# Editing an antibody Fv against a plant lipid transfer family protein

The surface this antibody covers has two parts: a loop leading into an acidic helical stretch, and a second helical stretch with several small side chains. It belongs to a bifunctional inhibitor/plant lipid transfer protein/seed storage helical domain-containing protein from the Heliantheae alliance.

Target: MALLVAVLLARASLVKGVDCNPSFLDPCVPAFKDPKAQATDACCDNLEEKKPCLCVWYMDPETSRYFKMPGADHVSASCGVEFPYRKTCH

Starting Fv: VH: EVQLVESGAEVVKPGASVKMSCKASGYIFTRYAMHWIKQTPGQGLEWIGAINTENGDTSYTQKFKVKATLTSDKSSSTAYMQLSSLTSEDSAVYFCARSRIGGMGFFNYWGQGTSVTVSS VL: DIVMTQSPASLTVSLGQRATISCRASKSLYLKKNNVLHWYQQRPGQPPKLLIYLASVRFSGVPARFNGSGSGTDFTLNIHPVEEEDAATYYCQHSYDYPPTFGSGTKLEIK

Folding the sequences together gives this model.
Amino acid sequence: MALLVAVLLARASLVKGVDCNPSFLDPCVPAFKDPKAQATDACCDNLEEKKPCLCVWYMDPETSRYFKMPGADHVSASCGVEFPYRKTCH
Amino acid sequence: EVQLVESGAEVVKPGASVKMSCKASGYIFTRYAMHWIKQTPGQGLEWIGAINTENGDTSYTQKFKVKATLTSDKSSSTAYMQLSSLTSEDSAVYFCARSRIGGMGFFNYWGQGTSVTVSS
Amino acid sequence: DIVMTQSPASLTVSLGQRATISCRASKSLYLKKNNVLHWYQQRPGQPPKLLIYLASVRFSGVPARFNGSGSGTDFTLNIHPVEEEDAATYYCQHSYDYPPTFGSGTKLEIK
């Protein structure tokens, strides 16, 4: 019990080194929805800082929709952040 | 907000060197490469080169490889370009401009330009 | 190097009308699902400023009357309706490979 809990918390702590709250995608939402809308510095900086979260967001049904939106390719290109696809997330 | 402020105009003699600066503010300096673009009077725009402000790597148009030297200083958020062995052909306005590192190479903010006049 | 050919070299347009500026590249600018062609405005005595990137995306603060379109080798900047403040020189630029190059510019005058 205690060892299993400690191991899970230790692994969770290593993962928690990067906060993956989906609200970090909020600055990107206008650019995801409209391929003619700018990805702002706030959007791009969040994506760069949160690169470890991209697969978490890709696999979560609530956030995965952003990567399918009309502007997703332009956000990736504008920010210089490669978005995952099905084979790059395990 | 994002600003790129360049050093002042230079009037120099042939054969001299000049070092100009581009001070960045309002963004994370190491997220963007700094580019330098030459504009001759009444002419178009010519890309000189760029510096990756994160790791210091540089790239130049072949014509400028000997002429220009790009450096940057993370601690002051400032990029520099030195032009050597100046001739009248080097009289121009020189702009700094940023692009997102790893991005698609568009210049979304520009400095006000540094005028260099090489006197005859 | 990729050659960027702009036309016309200059044009004069009445206030409120449409200005159309063409940019042609010597090879396709399609790269990683994007057309890496960008448009800049330079007013007299000012630095260039970004208008349109990736062929069609308006940069922050750029009015909706500026529209970029095109793909591959042929691109267009449309300004409609033209306003007095649009008097400037317009440049296209590619970022397909090194070195990035610019078109020779199109000077827009308002009458």
């Amino acid at each position: 019990m205690a060892l299993l809990v400690a191991v899970l918390l230790a692994r969770a702590s290593l993962v928690k080194g990067v906060d993956c709250n989906p609200s970090f995608l909020d600055p990107c939402v206008p650019a995801f929805k409209d391929p003619k809308a700018q990805a702002t510095d706030a959007c791009c900086d969040n994506l760069e800082e949160k690169k470890p979260c991209l697969c978490v967001w890709y696999m979560d049904p609530e956030t995965s929709r952003y990567f399918k939106m009309p502007g997703a390719d332009h956000v990736s290109a504008s920010c210089g952040v490669e978005f995952p696809y099905r084979k790059t997330c395990h | 907000e994002v600003q790129l402020v360049e050093s002042g105009a230079e009037v120099v003699k042939p054969g001299a060197s000049v070092k100009m600066s581009c001070k960045a503010s309002g963004y994370i300096f190491t997220r963007y490469a700094m580019h330098w673009i030459k504009q001759t009077p009444g002419q178009g725009l010519e890309w000189i080169g760029a510096i990756n402000t994160e790791n210091g790597d540089t790239s130049y148009t072949q014509k400028f490889k000997v002429k220009a030297t790009l450096t940057s200083d993370k601690s002051s958020s400032t990029a520099y370009m030195q032009l050597s062995s100046l001739t009248s052909e080097d009289s121009a306005v020189y702009f700094c401009a940023r692009s997102r590192i790893g991005g698609m190479g568009f210049f979304n903010y520009w400095g006000q330009g540094t005028s260099v006049t090489v006197s005859s | 190097d990729i050659v960027m050919t702009q036309s016309p070299a200059s044009l004069t347009v009445s206030l409120g009308q449409r200005a159309t500026i063409s940019c042609r590249a010597s090879k396709s600018l399609y790269l990683k699902k994007n057309n890496v062609l960008h448009w800049y405005q330079q007013r007299p005595g000012q630095p260039p400023k970004l208008l349109i990137y990736l062929a069609s995306v308006r940069f922050s603060g750029v009015p909706a009357r500026f529209n970029g379109s095109g793909s591959g080798t042929d691109f267009t900047l449309n300004i409609h309706p033209v306003e007095e403040e649009d008097a400037a020189t317009y440049y296209c630029q590619h970022s397909y490979d090194y070195p990035p190059t610019f078109g020779s510019g199109t000077k827009l005058e308002i009458k």

Every structure and binding effect described here is computed, not measured. H: and L: mark the binder's heavy and light chains, and unprefixed residues are the target's. Numbering is sequential along each chain.

At the start, H:R31, H:Y32, H:R98 and H:R100 meet the acidic D41, D45 and E48, while H:M104 and H:F106 rest on A77 and S78. CDR-L2 and the preceding L:Y53 follow the loop from K36 to A39.

## Trial 1: H:F106P

What happens when proline replaces the CDR-H3 phenylalanine lying against S78?

Result: The edit is predicted to be beneficial and gives the new running best. The S78 contact disappears, but H:M104 gains a backbone-to-backbone hydrogen bond with A77. L:N34 also settles against A77 and hydrogen-bonds to the D73 backbone. Removing the bulky ring or restraining the loop may let these residues sit better.

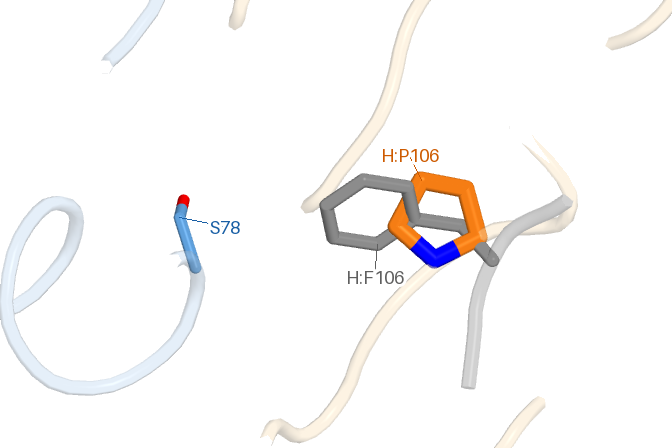
H:F106P near S78, with the old side chain gray, the new one orange and the target residue blue. Here and below, any dashes link polar atoms that lie close in one sampled model; the description keeps to bonds found in a majority of the models.

## Trial 2: L:Y96L

Does it matter whether this CDR-L3 position holds tyrosine or leucine?

Result: The swap is predicted to be neutral and is not kept. Neither side chain has a lasting contact with the target.

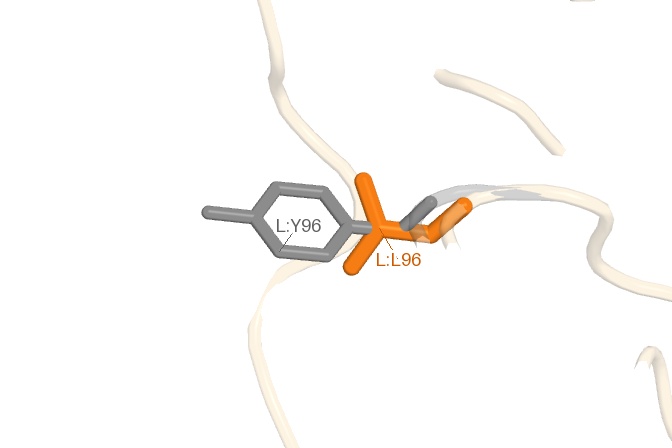
L:Y96L, with no target residue near enough to draw.

## Trial 3: H:M104L and L:K33Y

How do leucine beside A77 and a CDR-L1 tyrosine beside D73 fare together?

Result: The pair is predicted to be beneficial, and both edits join the running best. Leucine preserves methionine's packing and backbone hydrogen bond with A77, while tyrosine lies against D73 as lysine does. These less flexible side chains may fit the same surfaces more snugly, but neither edit can be credited alone.

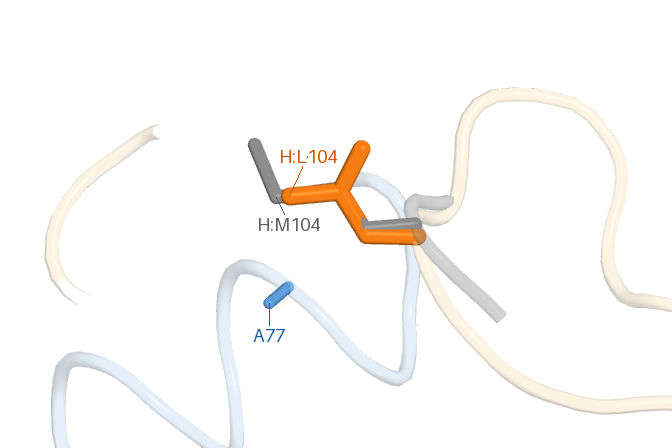
H:M104L beside A77.

## Trial 4: H:R31F

What if the CDR-H1 arginine facing the acidic helix becomes phenylalanine?

Result: This is predicted to be deleterious, so arginine stays. In the running best it touches E48 and forms a salt bridge with E49. Phenylalanine spreads over D45, E48 and E49 but cannot balance their charge, a likely cost. H:R100 gains bonds to E48 and the C79 backbone, while the light chain loses its A37 packing and its hydrogen bonds from L:R58 and L:N67 to K36.

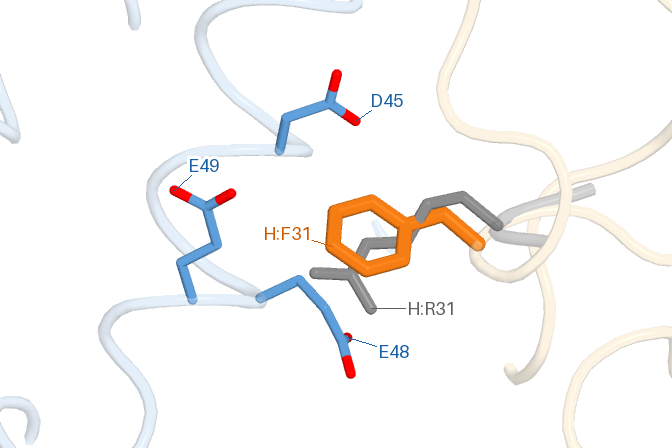
H:R31F with D45, E48 and E49.

## Trial 5: L:R58Q

What follows from exchanging arginine for glutamine in CDR-L2, next to K36?

Result: Glutamine is predicted to be beneficial and is carried forward. Both residues make the same backbone-to-backbone hydrogen bond with K36, so the contacts do not explain the gain. Removing a positive charge near the target's lysine may ease repulsion.

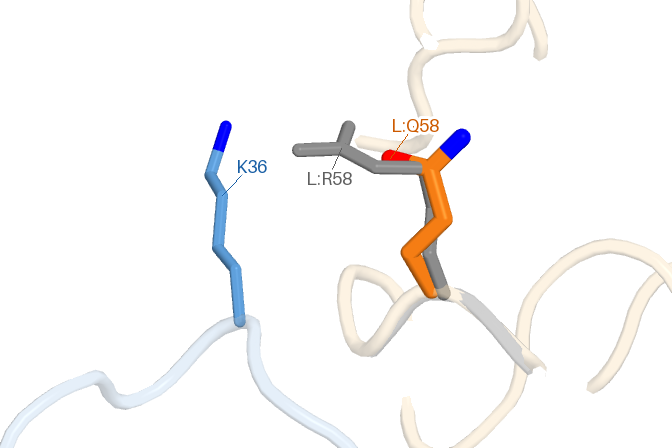
L:R58Q beside K36.

## Trial 6: L:V57I

How does one more carbon at this CDR-L2 position affect the design?

Result: The effect is predicted to be deleterious, and the edit is dropped. Valine nestles against K36, A37 and H74, whereas isoleucine keeps only K36 and H74. The backbone bond from L:Q58 to K36 and the salt bridge from H:R31 to E48 also go. The space may be too tight for the larger side chain.

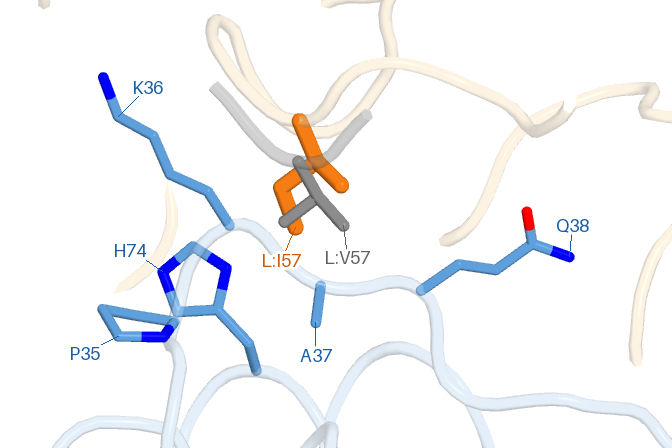
L:V57I among P35, K36, A37, Q38 and H74.

## Trial 7: H:R31F

What does this phenylalanine do now that the running best carries L:Q58?

Result: Here it is predicted to be strongly deleterious and is set aside. Arginine's salt bridge, now with E48, gives way to ring contacts with D45, E48 and E49. Although H:Y32 gains a hydrogen bond to D45 and H:R100 pairs with E48, H:L104 lets go of A77 and L:L54 leaves H74.

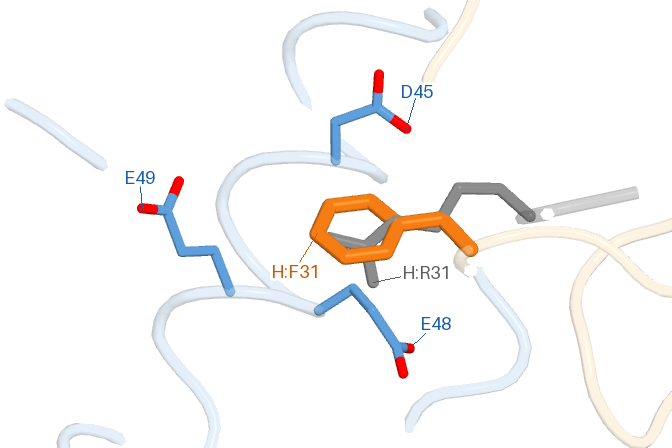
H:R31F facing D45, E48 and E49.

## Trial 8: H:A33S

What does adding a hydroxyl to this CDR-H1 alanine do?

Result: Serine is predicted to be neutral, leaving the running best unchanged. Like alanine, it finds no steady partner on the target.

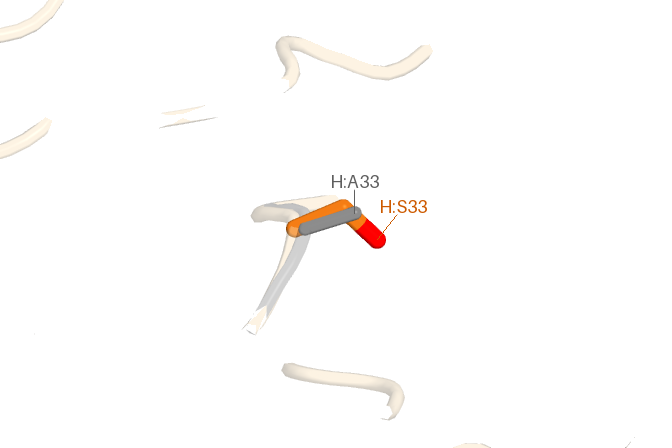
H:A33S, with no target residue within drawing range.

## Trial 9: H:R98Q and L:S56Y

What comes of pairing glutamine in CDR-H3 with tyrosine in CDR-L2?

Result: Together they are predicted to be deleterious, and neither is kept. H:R98Q removes the salt bridge to D41, while L:Y56, like serine, only grazes K36. L:Y53 loses its hydrogen bond to the A39 backbone, and new contacts elsewhere with E49, S78 and Q38 do not compensate. The missing salt bridge is a plausible cause, though neither edit is tested alone.

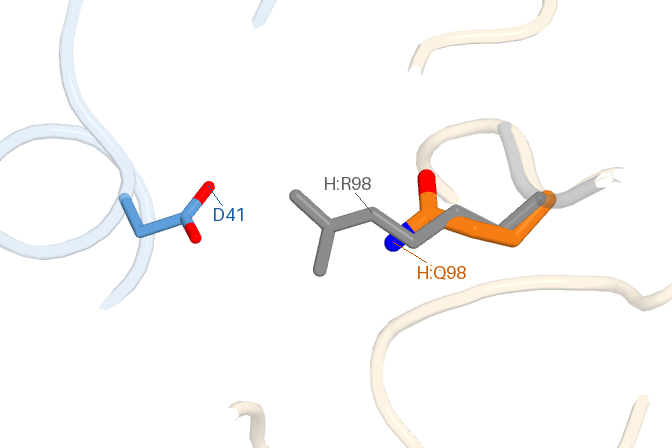
H:R98Q near D41.

## Trial 10: L:K32H and L:V57I

How does the CDR-L2 isoleucine behave alongside a histidine in CDR-L1?

Result: The combination is predicted to be deleterious and is discarded. Neither L:K32 nor L:H32 steadily engages the target. Isoleucine again loses A37, the hydrogen bonds to the K36 and A39 backbones disappear, and L:L54 comes off H74.

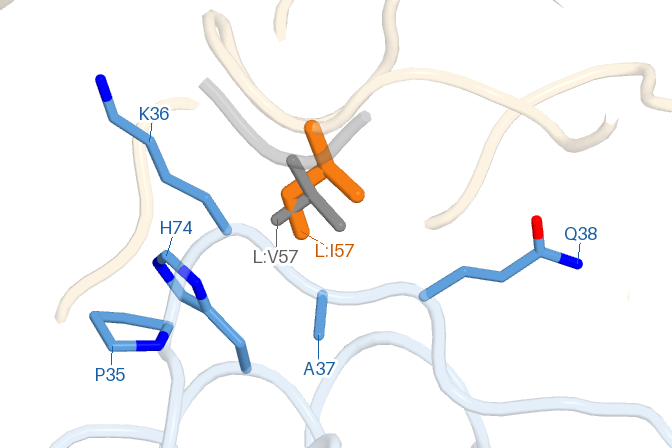
L:V57I with the P35 to Q38 loop and H74.

## Trial 11: H:E54R

What happens when a CDR-H2 charge is reversed from negative to positive?

Result: The reversal is predicted to be deleterious, so glutamate remains. Arginine makes a salt bridge with E48 where glutamate has no regular contact, which leaves the outcome unexplained. Since H:R31 already pairs with E48, another arginine may crowd like charges together.

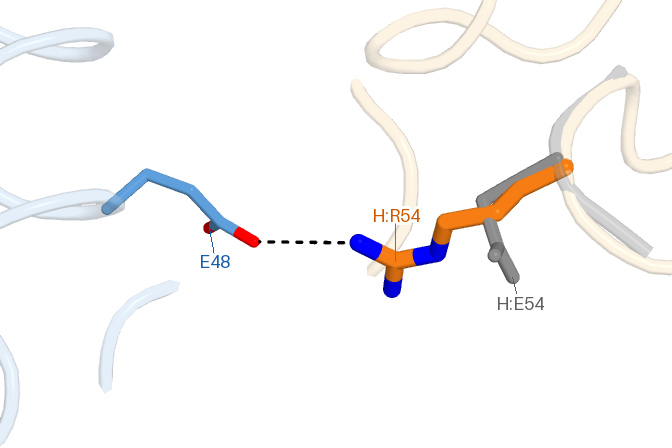
H:E54R near E48.

## Trial 12: L:Y33I

How does a branched aliphatic side chain compare with tyrosine beside D73?

Result: Isoleucine is predicted to be strongly deleterious, and tyrosine is retained. Both touch D73, so the contacts give no clear reason. Tyrosine and the original lysine each have reach and a polar tip, which may suit an aspartate better than a short, nonpolar group does.

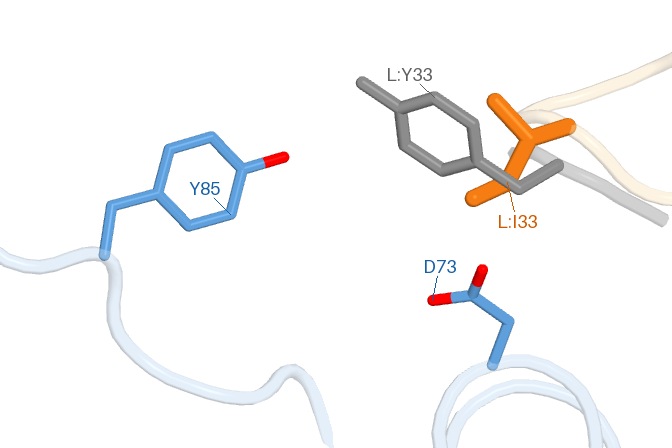
L:Y33I with D73 and Y85.

## Trial 13: H:R31F and L:V57I

What happens when these two edits, one on each chain, are combined?

Result: The double edit is predicted to be strongly deleterious and is not adopted. Phenylalanine trades the E48 salt bridge for packing across the acidic helix, and isoleucine gives up A37. The binder shifts on the target, and the hydrogen bonds to the K36 and A39 backbones are lost.

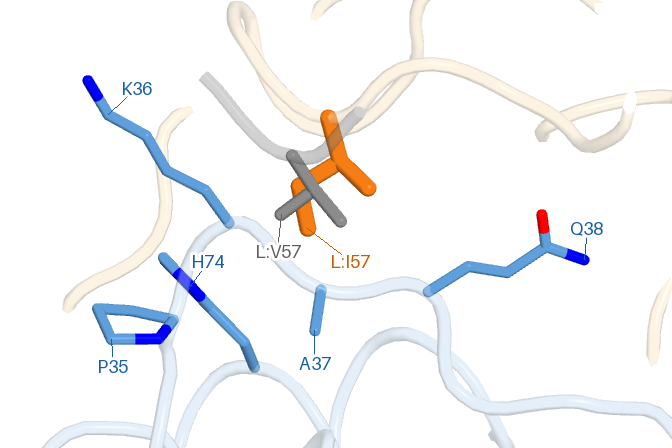
L:V57I beside K36, A37 and H74, with P35 and Q38 also drawn.

## Trial 14: H:Y32V

What if valine takes the place of the CDR-H1 tyrosine facing D41?

Result: This change is predicted to be strongly deleterious, and the running best stands. Tyrosine hydrogen-bonds to D41, whereas valine, shorter and lacking a hydroxyl, holds no target contact. H:R100 gains a salt bridge with D41 but loses its bond to the C44 backbone, suggesting that it fills in at a price.

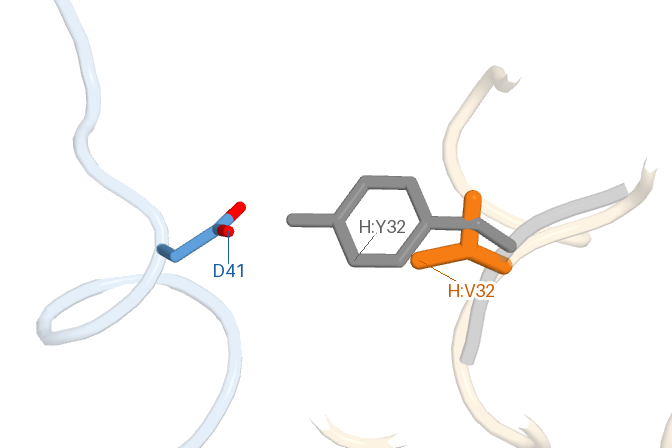
H:Y32V near D41.

## Trial 15: L:L31Y and L:V57I

How does the design respond when another CDR-L1 tyrosine accompanies the isoleucine?

Result: The pair is predicted to be strongly deleterious and is left out. Neither L:L31 nor L:Y31 stays in contact with the target, and this time isoleucine keeps K36, A37 and H74. L:N34 exchanges its A77 packing for a hydrogen bond to H74, which L:L54 no longer touches. These changes do not clearly explain so large a penalty, and loss of A37 cannot account for every L:V57I outcome.

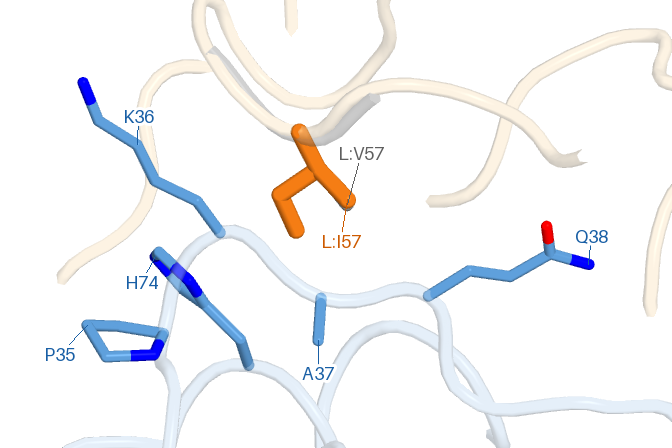
L:V57I with P35 to Q38 and H74, the old binder overlaid on the new pose.

## The final design

The overall best comes from trial 5 and carries H:M104L, H:F106P, L:K33Y and L:R58Q. Together these edits are predicted to be strongly beneficial relative to the start, with moderate confidence in the modelled interface.

Final Fv: VH: EVQLVESGAEVVKPGASVKMSCKASGYIFTRYAMHWIKQTPGQGLEWIGAINTENGDTSYTQKFKVKATLTSDKSSSTAYMQLSSLTSEDSAVYFCARSRIGGLGPFNYWGQGTSVTVSS VL: DIVMTQSPASLTVSLGQRATISCRASKSLYLKYNNVLHWYQQRPGQPPKLLIYLASVQFSGVPARFNGSGSGTDFTLNIHPVEEEDAATYYCQHSYDYPPTFGSGTKLEIK

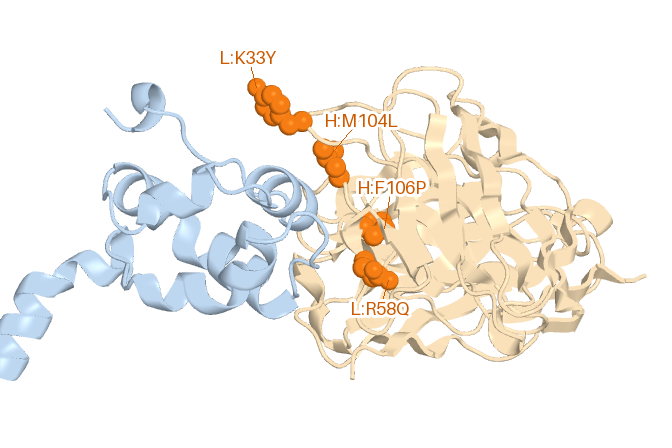
The final complex, with the target pale blue, the binder pale orange and side chains that differ from the start as orange spheres.

## What this target wants from a binder

Along the acidic helix, the predictions favor positive charges and hydrogen-bond donors: H:R31 at E48, H:Y32 and H:R98 at D41, and the unedited H:R100 at D45, where it also rests on C44 and C79.

At the second helical stretch, they favor proline at H:106, which accompanies new backbone hydrogen bonds to A77 and D73, and the combination of H:L104 on A77 with L:Y33 on D73. Along the K36 to A39 loop, they favor compact L:V57 and uncharged L:Q58, with L:Y53, L:F59 and L:S60 supplying further contacts.

They disfavor nonpolar replacements facing the acids, as in H:R31F, H:Y32V and L:Y33I, as well as isoleucine at L:57 and an added arginine at H:54. Even a new salt bridge can come with a poorer prediction, so judge each edit across the whole interface.